# Variants of a minibinder against a HypC/HybG/HupF family chaperone

The target was a bacterial hydrogenase formation chaperone of the HypC/HybG/HupF family.

Target sequence: MCLAIPGKVLEIDNSVQPAMGKVSFGGIQKRVCLEWIPDVVVDDYVIVHVGFAISKMNEEEAQETLKLIEQMEGGLEELKADEPRDETRKQM

Starting binder sequence: GYRVYRYVFRDRNGRERTVVIIIPLSDDLSDRDYELIAQFLGVVAKRYARTGSRREAERMLNNFLDEFPELSEPARRMARRLFDDIIRQLQ

The predicted pose of the binder on its target:
């Protein structure tokens, strides 16, 4: 199951194709495709699914949703999938 | 069986366009693979609808395939296979 997770746009690079940006999810930063939202600007909040920002979200709603996901055990694990955190923290 | 994804967007003339991405089920594809293929082709379809350029849409798909290293080889082949159908829907 792939979650849709809200995040804040920190950087936008329209000089590459597909358009990419850096998005923050409670301190976790990931590169995200922004092609669905051509009018996105820095500081917008977006919903991200499998590395794609699929729609904008207002700040209050995004922060409430992110808080709920963070309260779920393992709720942000999908964002950490490309990092070696499991290898450094949980290898047994 | 199939996984079916529908995307709705407006083209450069302001017309609402719908693309339907139909992905044959395969033991070689993970749940994440289906979602990535659908996202790639949805965005590529939107780019084609906005530009009318098959070449630009194909380049964008190839850039996606190069920039997402976690995508499996079967998923890459599936995305390329479905590309022509997506373009045909929008012609």
């Amino acid at each position: 199951m792939c979650l849709a997770i809200p995040g804040k746009v920190l950087e936008i690079d329209n000089s590459v194709q597909p358009a990419m940006g850096k998005v923050s999810f409670g301190g976790i930063q990931k590169r995200v495709c922004l092609e669905w939202i051509p009018d996105v600007v820095v500081d917008d909040y977006v919903i991200v699914h499998v590395g794609f920002a699929i729609s904008k979200m207002n700040e209050e709603e995004a922060q409430e949703t992110l808080k709920l996901i963070e309260q779920m055990e393992g709720g942000l694990e999908e964002l950490k999938a490309d990092e070696p955190r499991d290898e450094t923290r949980k290898q047994m | 069986g199939y996984r079916v994804y529908r995307y709705v967007f407006r083209d450069r003339n302001g017309r609402e366009r719908t693309v339907v991405i139909i992905i044959p089920l395969s033991d070689d594809l993970s749940d994440r693979d289906y979602e990535l293929i659908a996202q790639f082709l949805g965005v590529v379809a939107k780019r084609y609808a906005r530009t009318g350029s098959r070449r630009e849409a194909e380049r964008m798909l190839n850039n996606f395939l190069d920039e997402f290293p976690e995508l499996s080889e079967p998923a890459r082949r599936m995305a390329r296979r479905l590309f022509d159908d997506i373009i045909r829907q929008l012609q």

All structures and binding outcomes described here were predicted by computation rather than measured.

1. The Asn63Leu variant, set against the starting design, was predicted to be a far weaker binder. Asn63, in the binder's second helix, had rested against target Gln17 and hydrogen-bonded to its backbone. With leucine, the binder could not be placed reliably on the target. Leucine is similar in size but its side chain cannot form hydrogen bonds, which suggested that a polar group mattered here.

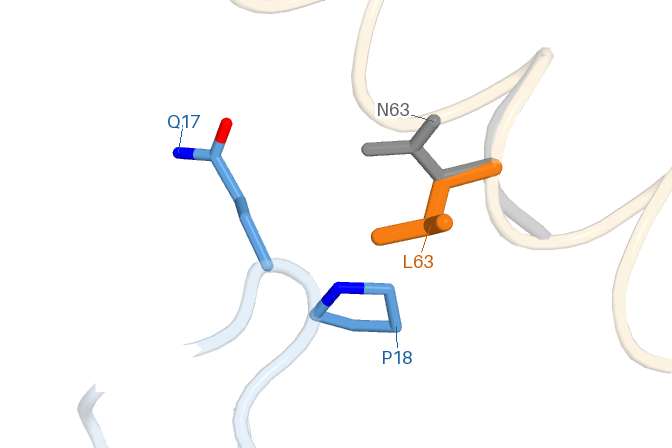
Asn63Leu beside target Gln17 and Pro18, overlaid on the earlier pose, with the old side chain gray, the new one orange and target residues blue. Throughout, dashed lines are the polar contacts of just the one model drawn; the discussion ignores those that don't recur across predictions.

2. The short version for Arg32Asp with Met60Phe: worse predicted binding than the starting design. Binder Arg32, in the first helix, had formed a salt bridge with target Glu78, while Met60, in the second, lay against target Glu35. No dependable model of the new complex emerged. An aspartate could repel Glu78 and a rigid ring might fit less easily than methionine, but their effects could not be separated.

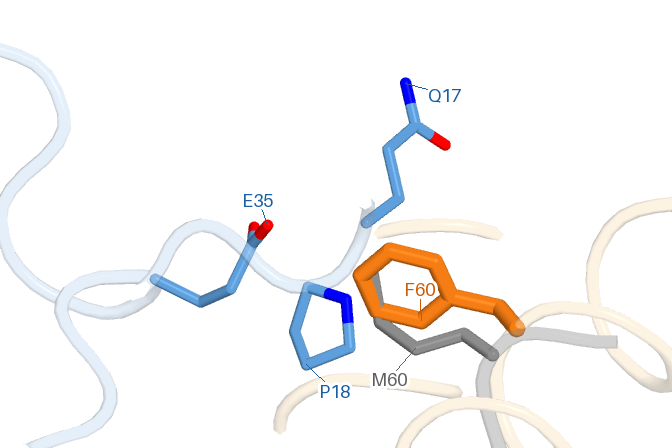
Met60Phe with target Gln17, Pro18 and Glu35.

3. Our calculations indicated that Gln39Met disfavored complex formation relative to the starting design. From the binder's first helix, Gln39 had hydrogen-bonded to target Trp36 and leaned on target Phe52. Methionine offers similar reach without the amide, so the missing hydrogen bond was a plausible cause, although the variant's placement was uncertain.

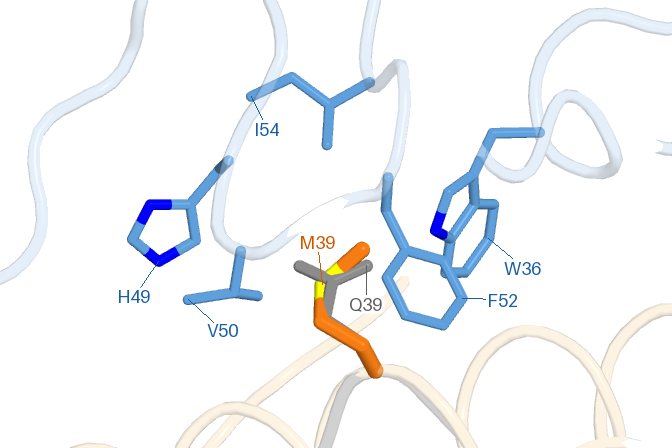
Gln39Met overlaid on the earlier pose, with target Trp36, His49, Val50, Phe52 and Ile54.

4. The Arg32Glu variant was predicted to bind less avidly than the starting design. The glutamate settled against target Cys2 and Val50, but the salt bridge to target Glu78 was gone. Nearby, binder Leu36 reached target Phe52 as binder Val43 lost it, and binder Gln39 gained a hydrogen bond to the backbone of target His49. These gains apparently could not offset reversing the charge near an acidic partner.

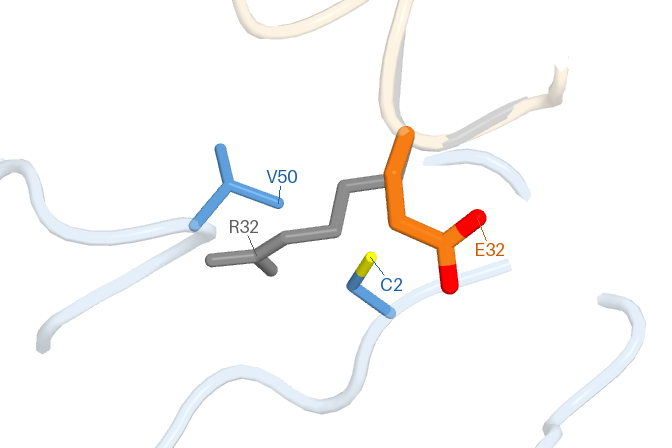
Arg32Glu with target Cys2 and Val50, the old binder overlaid on the new pose.

5. The predicted affinity of the Phe40Ile variant came out ahead of the starting design's. At this position in the binder's first helix, both side chains pressed against target Phe52, so the contacts alone did not explain the gain. The smaller isoleucine may have fitted more comfortably among the surrounding aromatic rings. This variant became the best design so far.

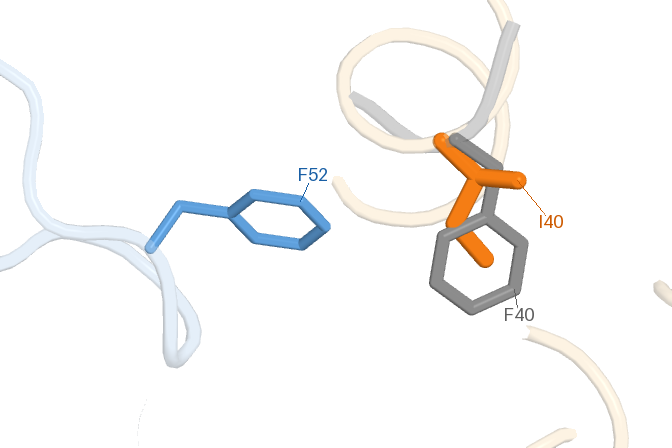
Phe40Ile with target Phe52, the old binder overlaid on the new pose.

6. The Val43Arg variant was modelled as a much weaker binder than the best design so far. Val43, in the binder's first helix, had nestled among target Glu35, Trp36 and Phe52, and the edit left no convincing bound arrangement. Although arginine can pair with glutamate, a long, charged side chain probably could not fit a space bordered by aromatic rings.

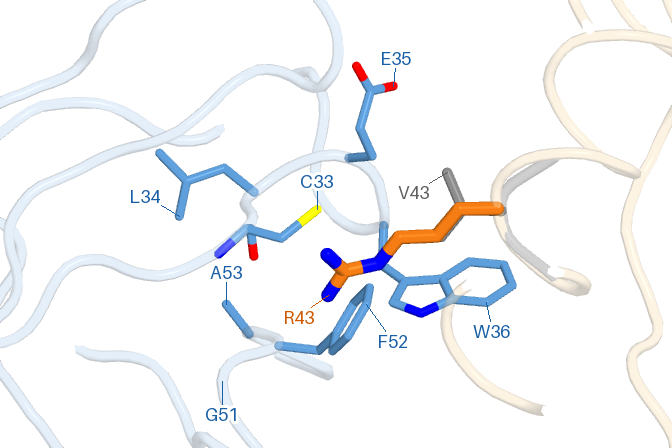
Val43Arg overlaid on the earlier pose, with target Cys33, Leu34, Glu35, Trp36, Gly51, Phe52 and Ala53.

7. For Phe64Leu, the short version was better predicted binding. Phe64, in the binder's second helix, had touched target Pro18, Cys33 and Phe52, and leucine gave up only Cys33. Elsewhere, binder Glu35, Gln39 and Phe68 gained contacts with target Cys2, Val50 and Gly51, respectively. A smaller hydrophobic residue may have let the rest of the surface settle closer. The edit was carried forward alongside Phe40Ile.

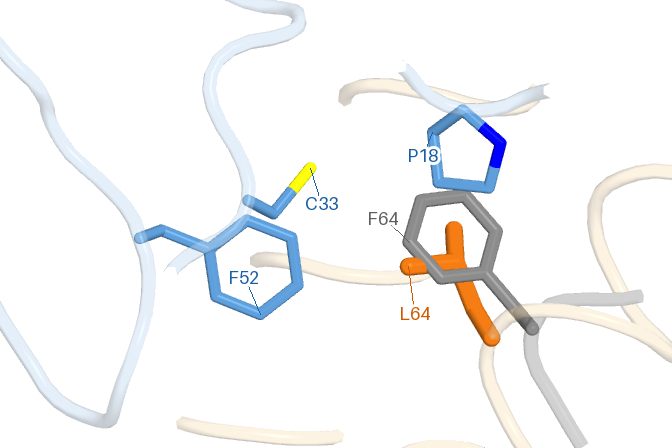
Phe64Leu with target Pro18, Cys33 and Phe52.

8. Our calculations indicated that Arg32Glu with Gln39Phe strongly disfavored complex formation compared with the best design so far. The edits removed the groups behind the salt bridge to target Glu78 and the hydrogen bond to target Trp36, and the binder's position became uncertain. Arg32Glu had already hurt in an earlier background. The bulky phenylalanine may have added to the damage, but it was not tested alone.

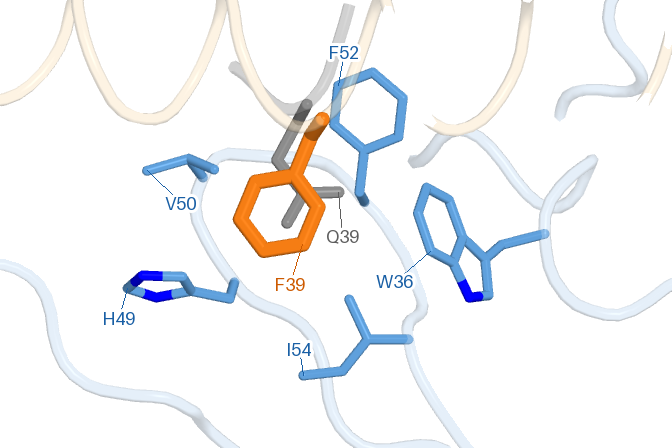
Gln39Phe with target Trp36, His49, Val50, Phe52 and Ile54.

9. The Gln39Asn variant was expected to bind less avidly than the best design so far. The shorter amide still touched target Phe52, but hydrogen-bonded to the backbone of target His49 and Val50 instead of to Trp36. Binder Lys46 lost its hydrogen bond to the backbone of target Glu35, and binder Met60 lost contact with that residue, though binder Leu64 picked up target Cys33. An amide seemed to need glutamine's length to serve well here.

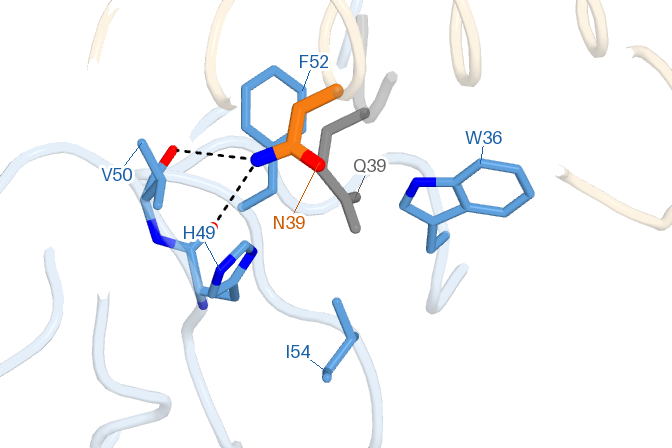
Gln39Asn with target Trp36, His49, Val50, Phe52 and Ile54.

10. With Asp31Leu and Phe68Met together, computed affinity came out behind that of the best design so far. Binder position 31, in the first helix, only grazed the target, at Cys2 before and Met1 after. Phe68, in a binder loop, had covered target Gly51 and Phe52, whereas methionine reached only Phe52. Binder Glu35 also lost target Cys2, and binder Arg47 lost a hydrogen bond to target Gln17. Removing the flat ring was a plausible cause, but neither edit was isolated.

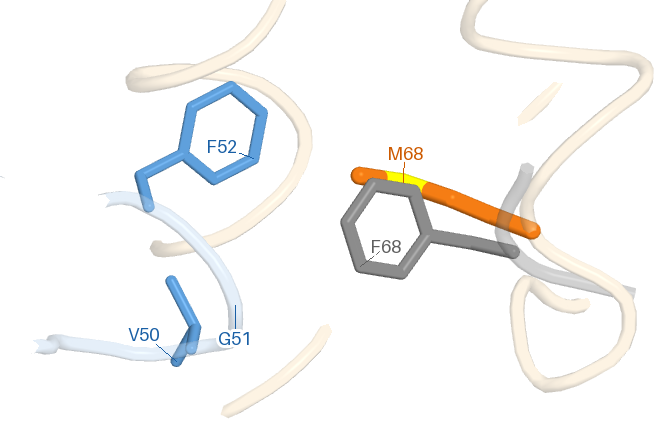
Phe68Met with target Val50, Gly51 and Phe52.

11. The Gly42Tyr variant, set against the best design so far, was predicted to be a far weaker binder. Like glycine, tyrosine at this site in the binder's first helix merely brushed target Trp36. However, the hydrogen bonds from binder Gln39 to Trp36 and from binder Lys46 to the backbone of target Glu35 disappeared. Glycine probably left room for its neighbors to approach the target.

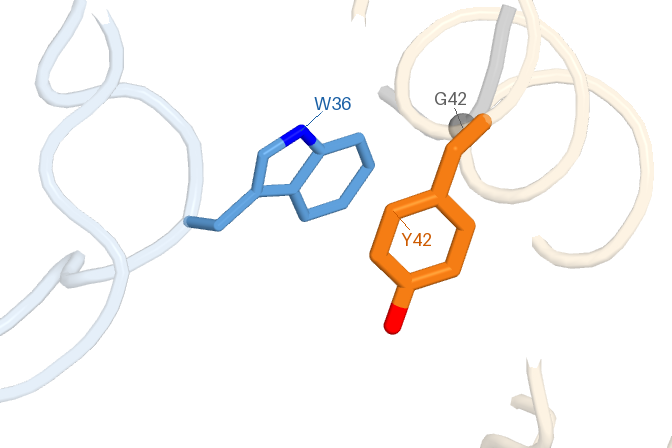
Gly42Tyr with target Trp36.

12. The short version for Ile40Phe: essentially no change in predicted binding. The restored phenylalanine met target Phe52 as isoleucine had, while binder Gln39 lost contact with target Val50. Isoleucine's earlier advantage was not evident here, perhaps because binder Leu64 had since relieved crowding around the same target ring. The best design so far kept Ile40.

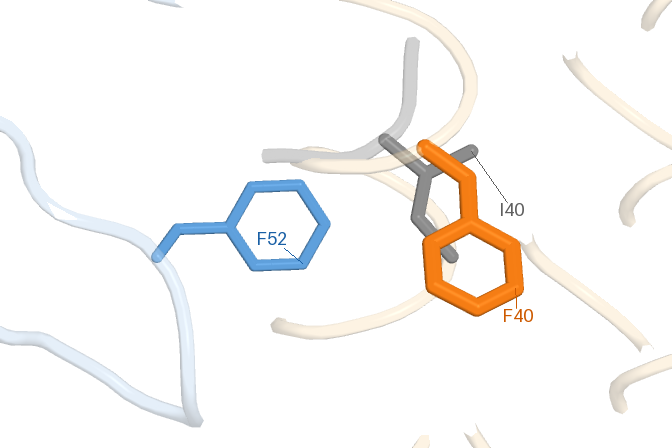
Ile40Phe with target Phe52.

13. Our calculations indicated that Arg47Leu was roughly neutral toward complex formation. Arg47, in the binder's first helix, had made a salt bridge with target Glu35 and a hydrogen bond to target Gln17, which leucine scarcely reached. Binder Met60 and Glu67 gained contacts with target Gln17 and Pro18, respectively, while binder Gln39 lost target Val50. Either the gains compensated or the polar contacts were worth little, as often happens when water competes for them. Arg47 stayed.

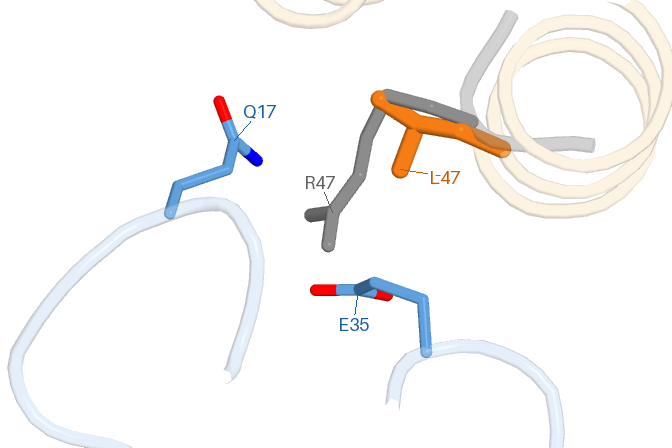
Arg47Leu with target Gln17 and Glu35.

14. The Glu35Leu variant was predicted to bind less avidly than the best design so far. In the binder's first helix, leucine preserved glutamate's packing against target Cys2, His49 and Val50 but could not hydrogen-bond to His49. Binder Gln39 gained a bond to that histidine's backbone, and binder Leu64 touched target Cys33. Neither appeared to replace the glutamate's polar interaction.

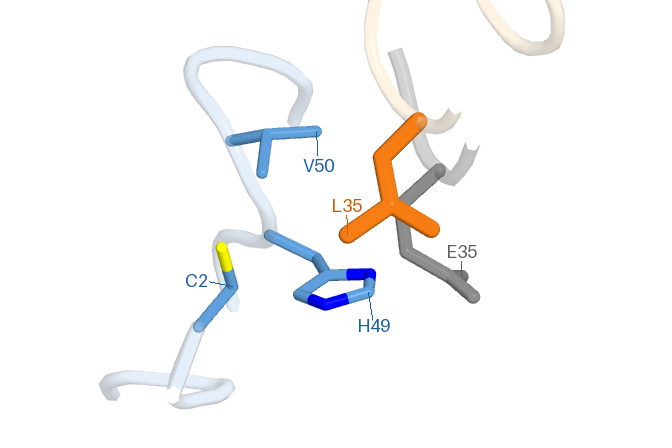
Binder Glu35Leu with target Cys2, His49 and Val50.

15. The predicted affinity of the variant combining Ile22Arg and Asn63Tyr came out ahead of that of the best design so far. Position 22, in the binder's second strand, made no lasting target contact with either side chain. Tyr63 exchanged asparagine's bond to the backbone of target Gln17 for a hydrogen bond to target Arg31 and packing against target Pro18 and Met20. Binder Met60 also gained contact with Gln17. A ring with a polar tip was the likelier explanation, though the edits were not separated. Both were carried forward.

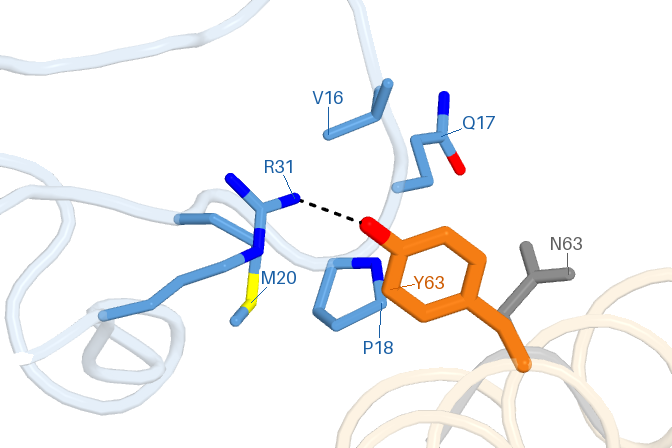
Asn63Tyr with target Val16, Gln17, Pro18, Met20 and Arg31.

16. The Gly42Ile variant was computed to be a much weaker binder than the best design so far. Glycine had only skimmed target Trp36, and with isoleucine no trustworthy complex was obtained. Together with the tyrosine result, this suggested that the site had little room for bulk, whether aromatic or aliphatic.

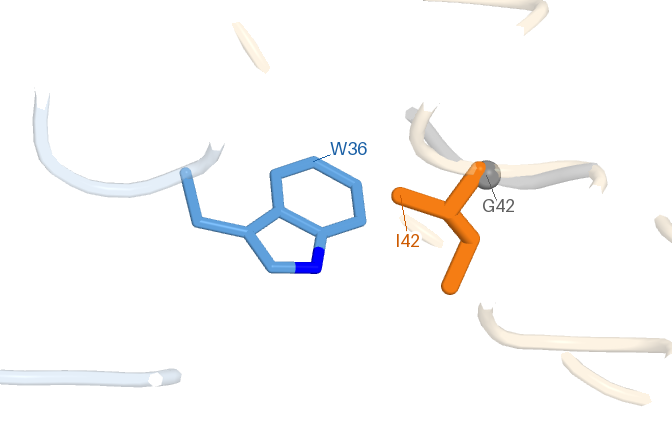
Gly42Ile overlaid on the earlier pose, with target Trp36.

17. In short, Leu36Pro meant far worse predicted binding. Binder Leu36 had lain against target Val50, whereas the variant had no well-defined position on the target. Proline lacks the backbone hydrogen that helps hold a helix together, so it may have distorted the first helix and displaced several contacting residues at once.

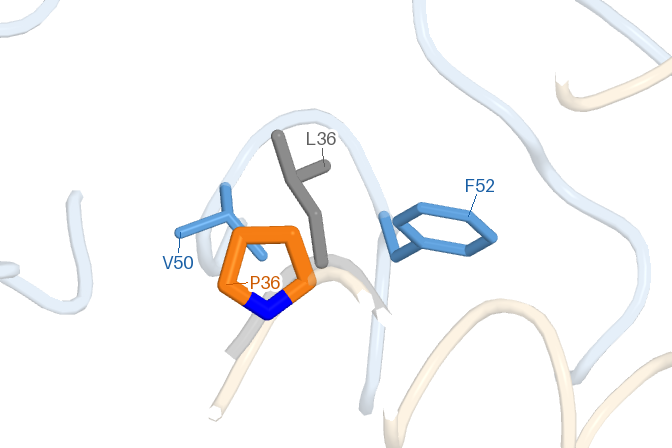
Leu36Pro overlaid on the earlier pose, with target Val50 and Phe52.

18. Our calculations indicated that Leu64Pro strongly disfavored complex formation. Binder Leu64 had bridged target Pro18 and Phe52, and the proline's contacts could not be assigned with confidence. Trimming phenylalanine to leucine had helped here, but proline probably both removed too much hydrophobic surface and disrupted the second helix.

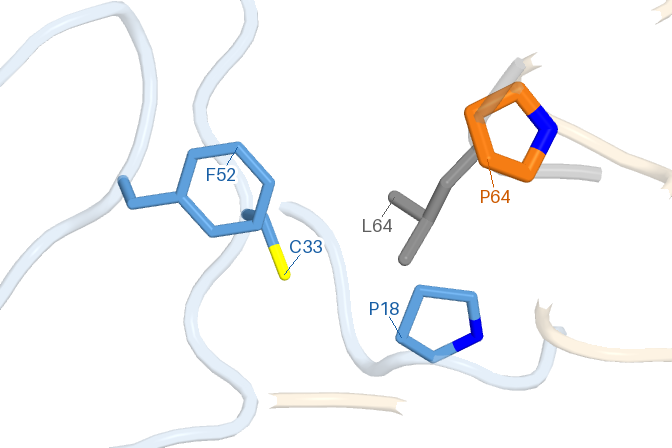
Leu64Pro overlaid on the earlier pose, with target Pro18, Cys33 and Phe52.

19. The Gln39Val variant was expected to bind far less avidly than the best design so far. Binder Gln39 had combined a hydrogen bond to target Trp36 with packing against target Val50 and Phe52, and the variant's binding mode was unresolved. Valine is short, nonpolar and less suited to helices. As with the other replacements here, the result suggested a need for both reach and polarity.

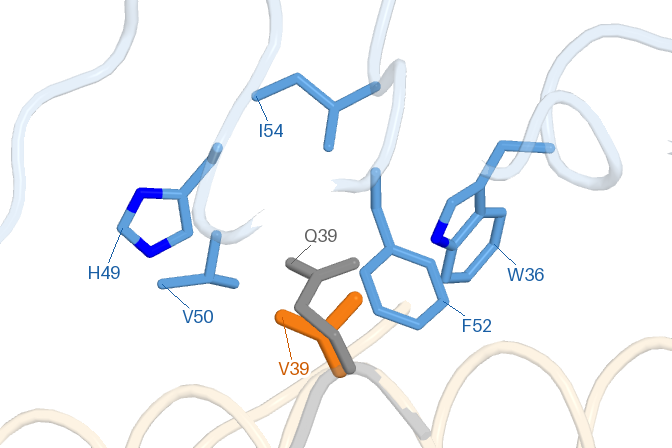
Gln39Val with target Trp36, His49, Val50, Phe52 and Ile54.

The best design overall was variant 15, which carried Ile22Arg, Phe40Ile, Asn63Tyr and Phe64Leu. It was predicted to bind far better than the starting design, and its interface was modelled with confidence.

Final sequence: GYRVYRYVFRDRNGRERTVVIRIPLSDDLSDRDYELIAQILGVVAKRYARTGSRREAERMLNYLLDEFPELSEPARRMARRLFDDIIRQLQ

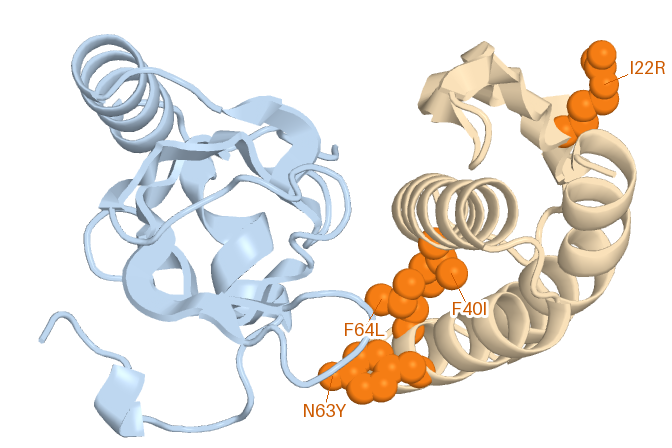
The final complex, with the target pale blue, the binder pale orange and side chains that differ from the start as orange spheres.

The predictions favored a binder that surrounded target Phe52 with moderately sized hydrophobic side chains, namely Ile40, Val43 and Leu64, supported by the ring of Phe68. Position 40 also accepted phenylalanine once Leu64 was present. Beside this cluster, binder Leu36 covered target Val50, while binder Tyr7 and Lys46 lay against target Trp36, for which binder Gly42 appeared to leave room.

They also favored specific polar partners on the binder: glutamine at 39 for target Trp36, glutamate at 35 for target His49, and arginine at 32 for target Glu78. At 63 they favored a side chain able to hydrogen-bond, with tyrosine, tested only alongside Arg22, covering target Pro18 and Met20 and joining binder Glu67 in engaging target Arg31. The salt bridge from binder Arg47 seemed dispensable. The changes they weighed against were negative charge at 32, bulk at 42, a long charged residue at 43, proline in either contacting helix, and purely hydrophobic replacements at 35, 39 or 63.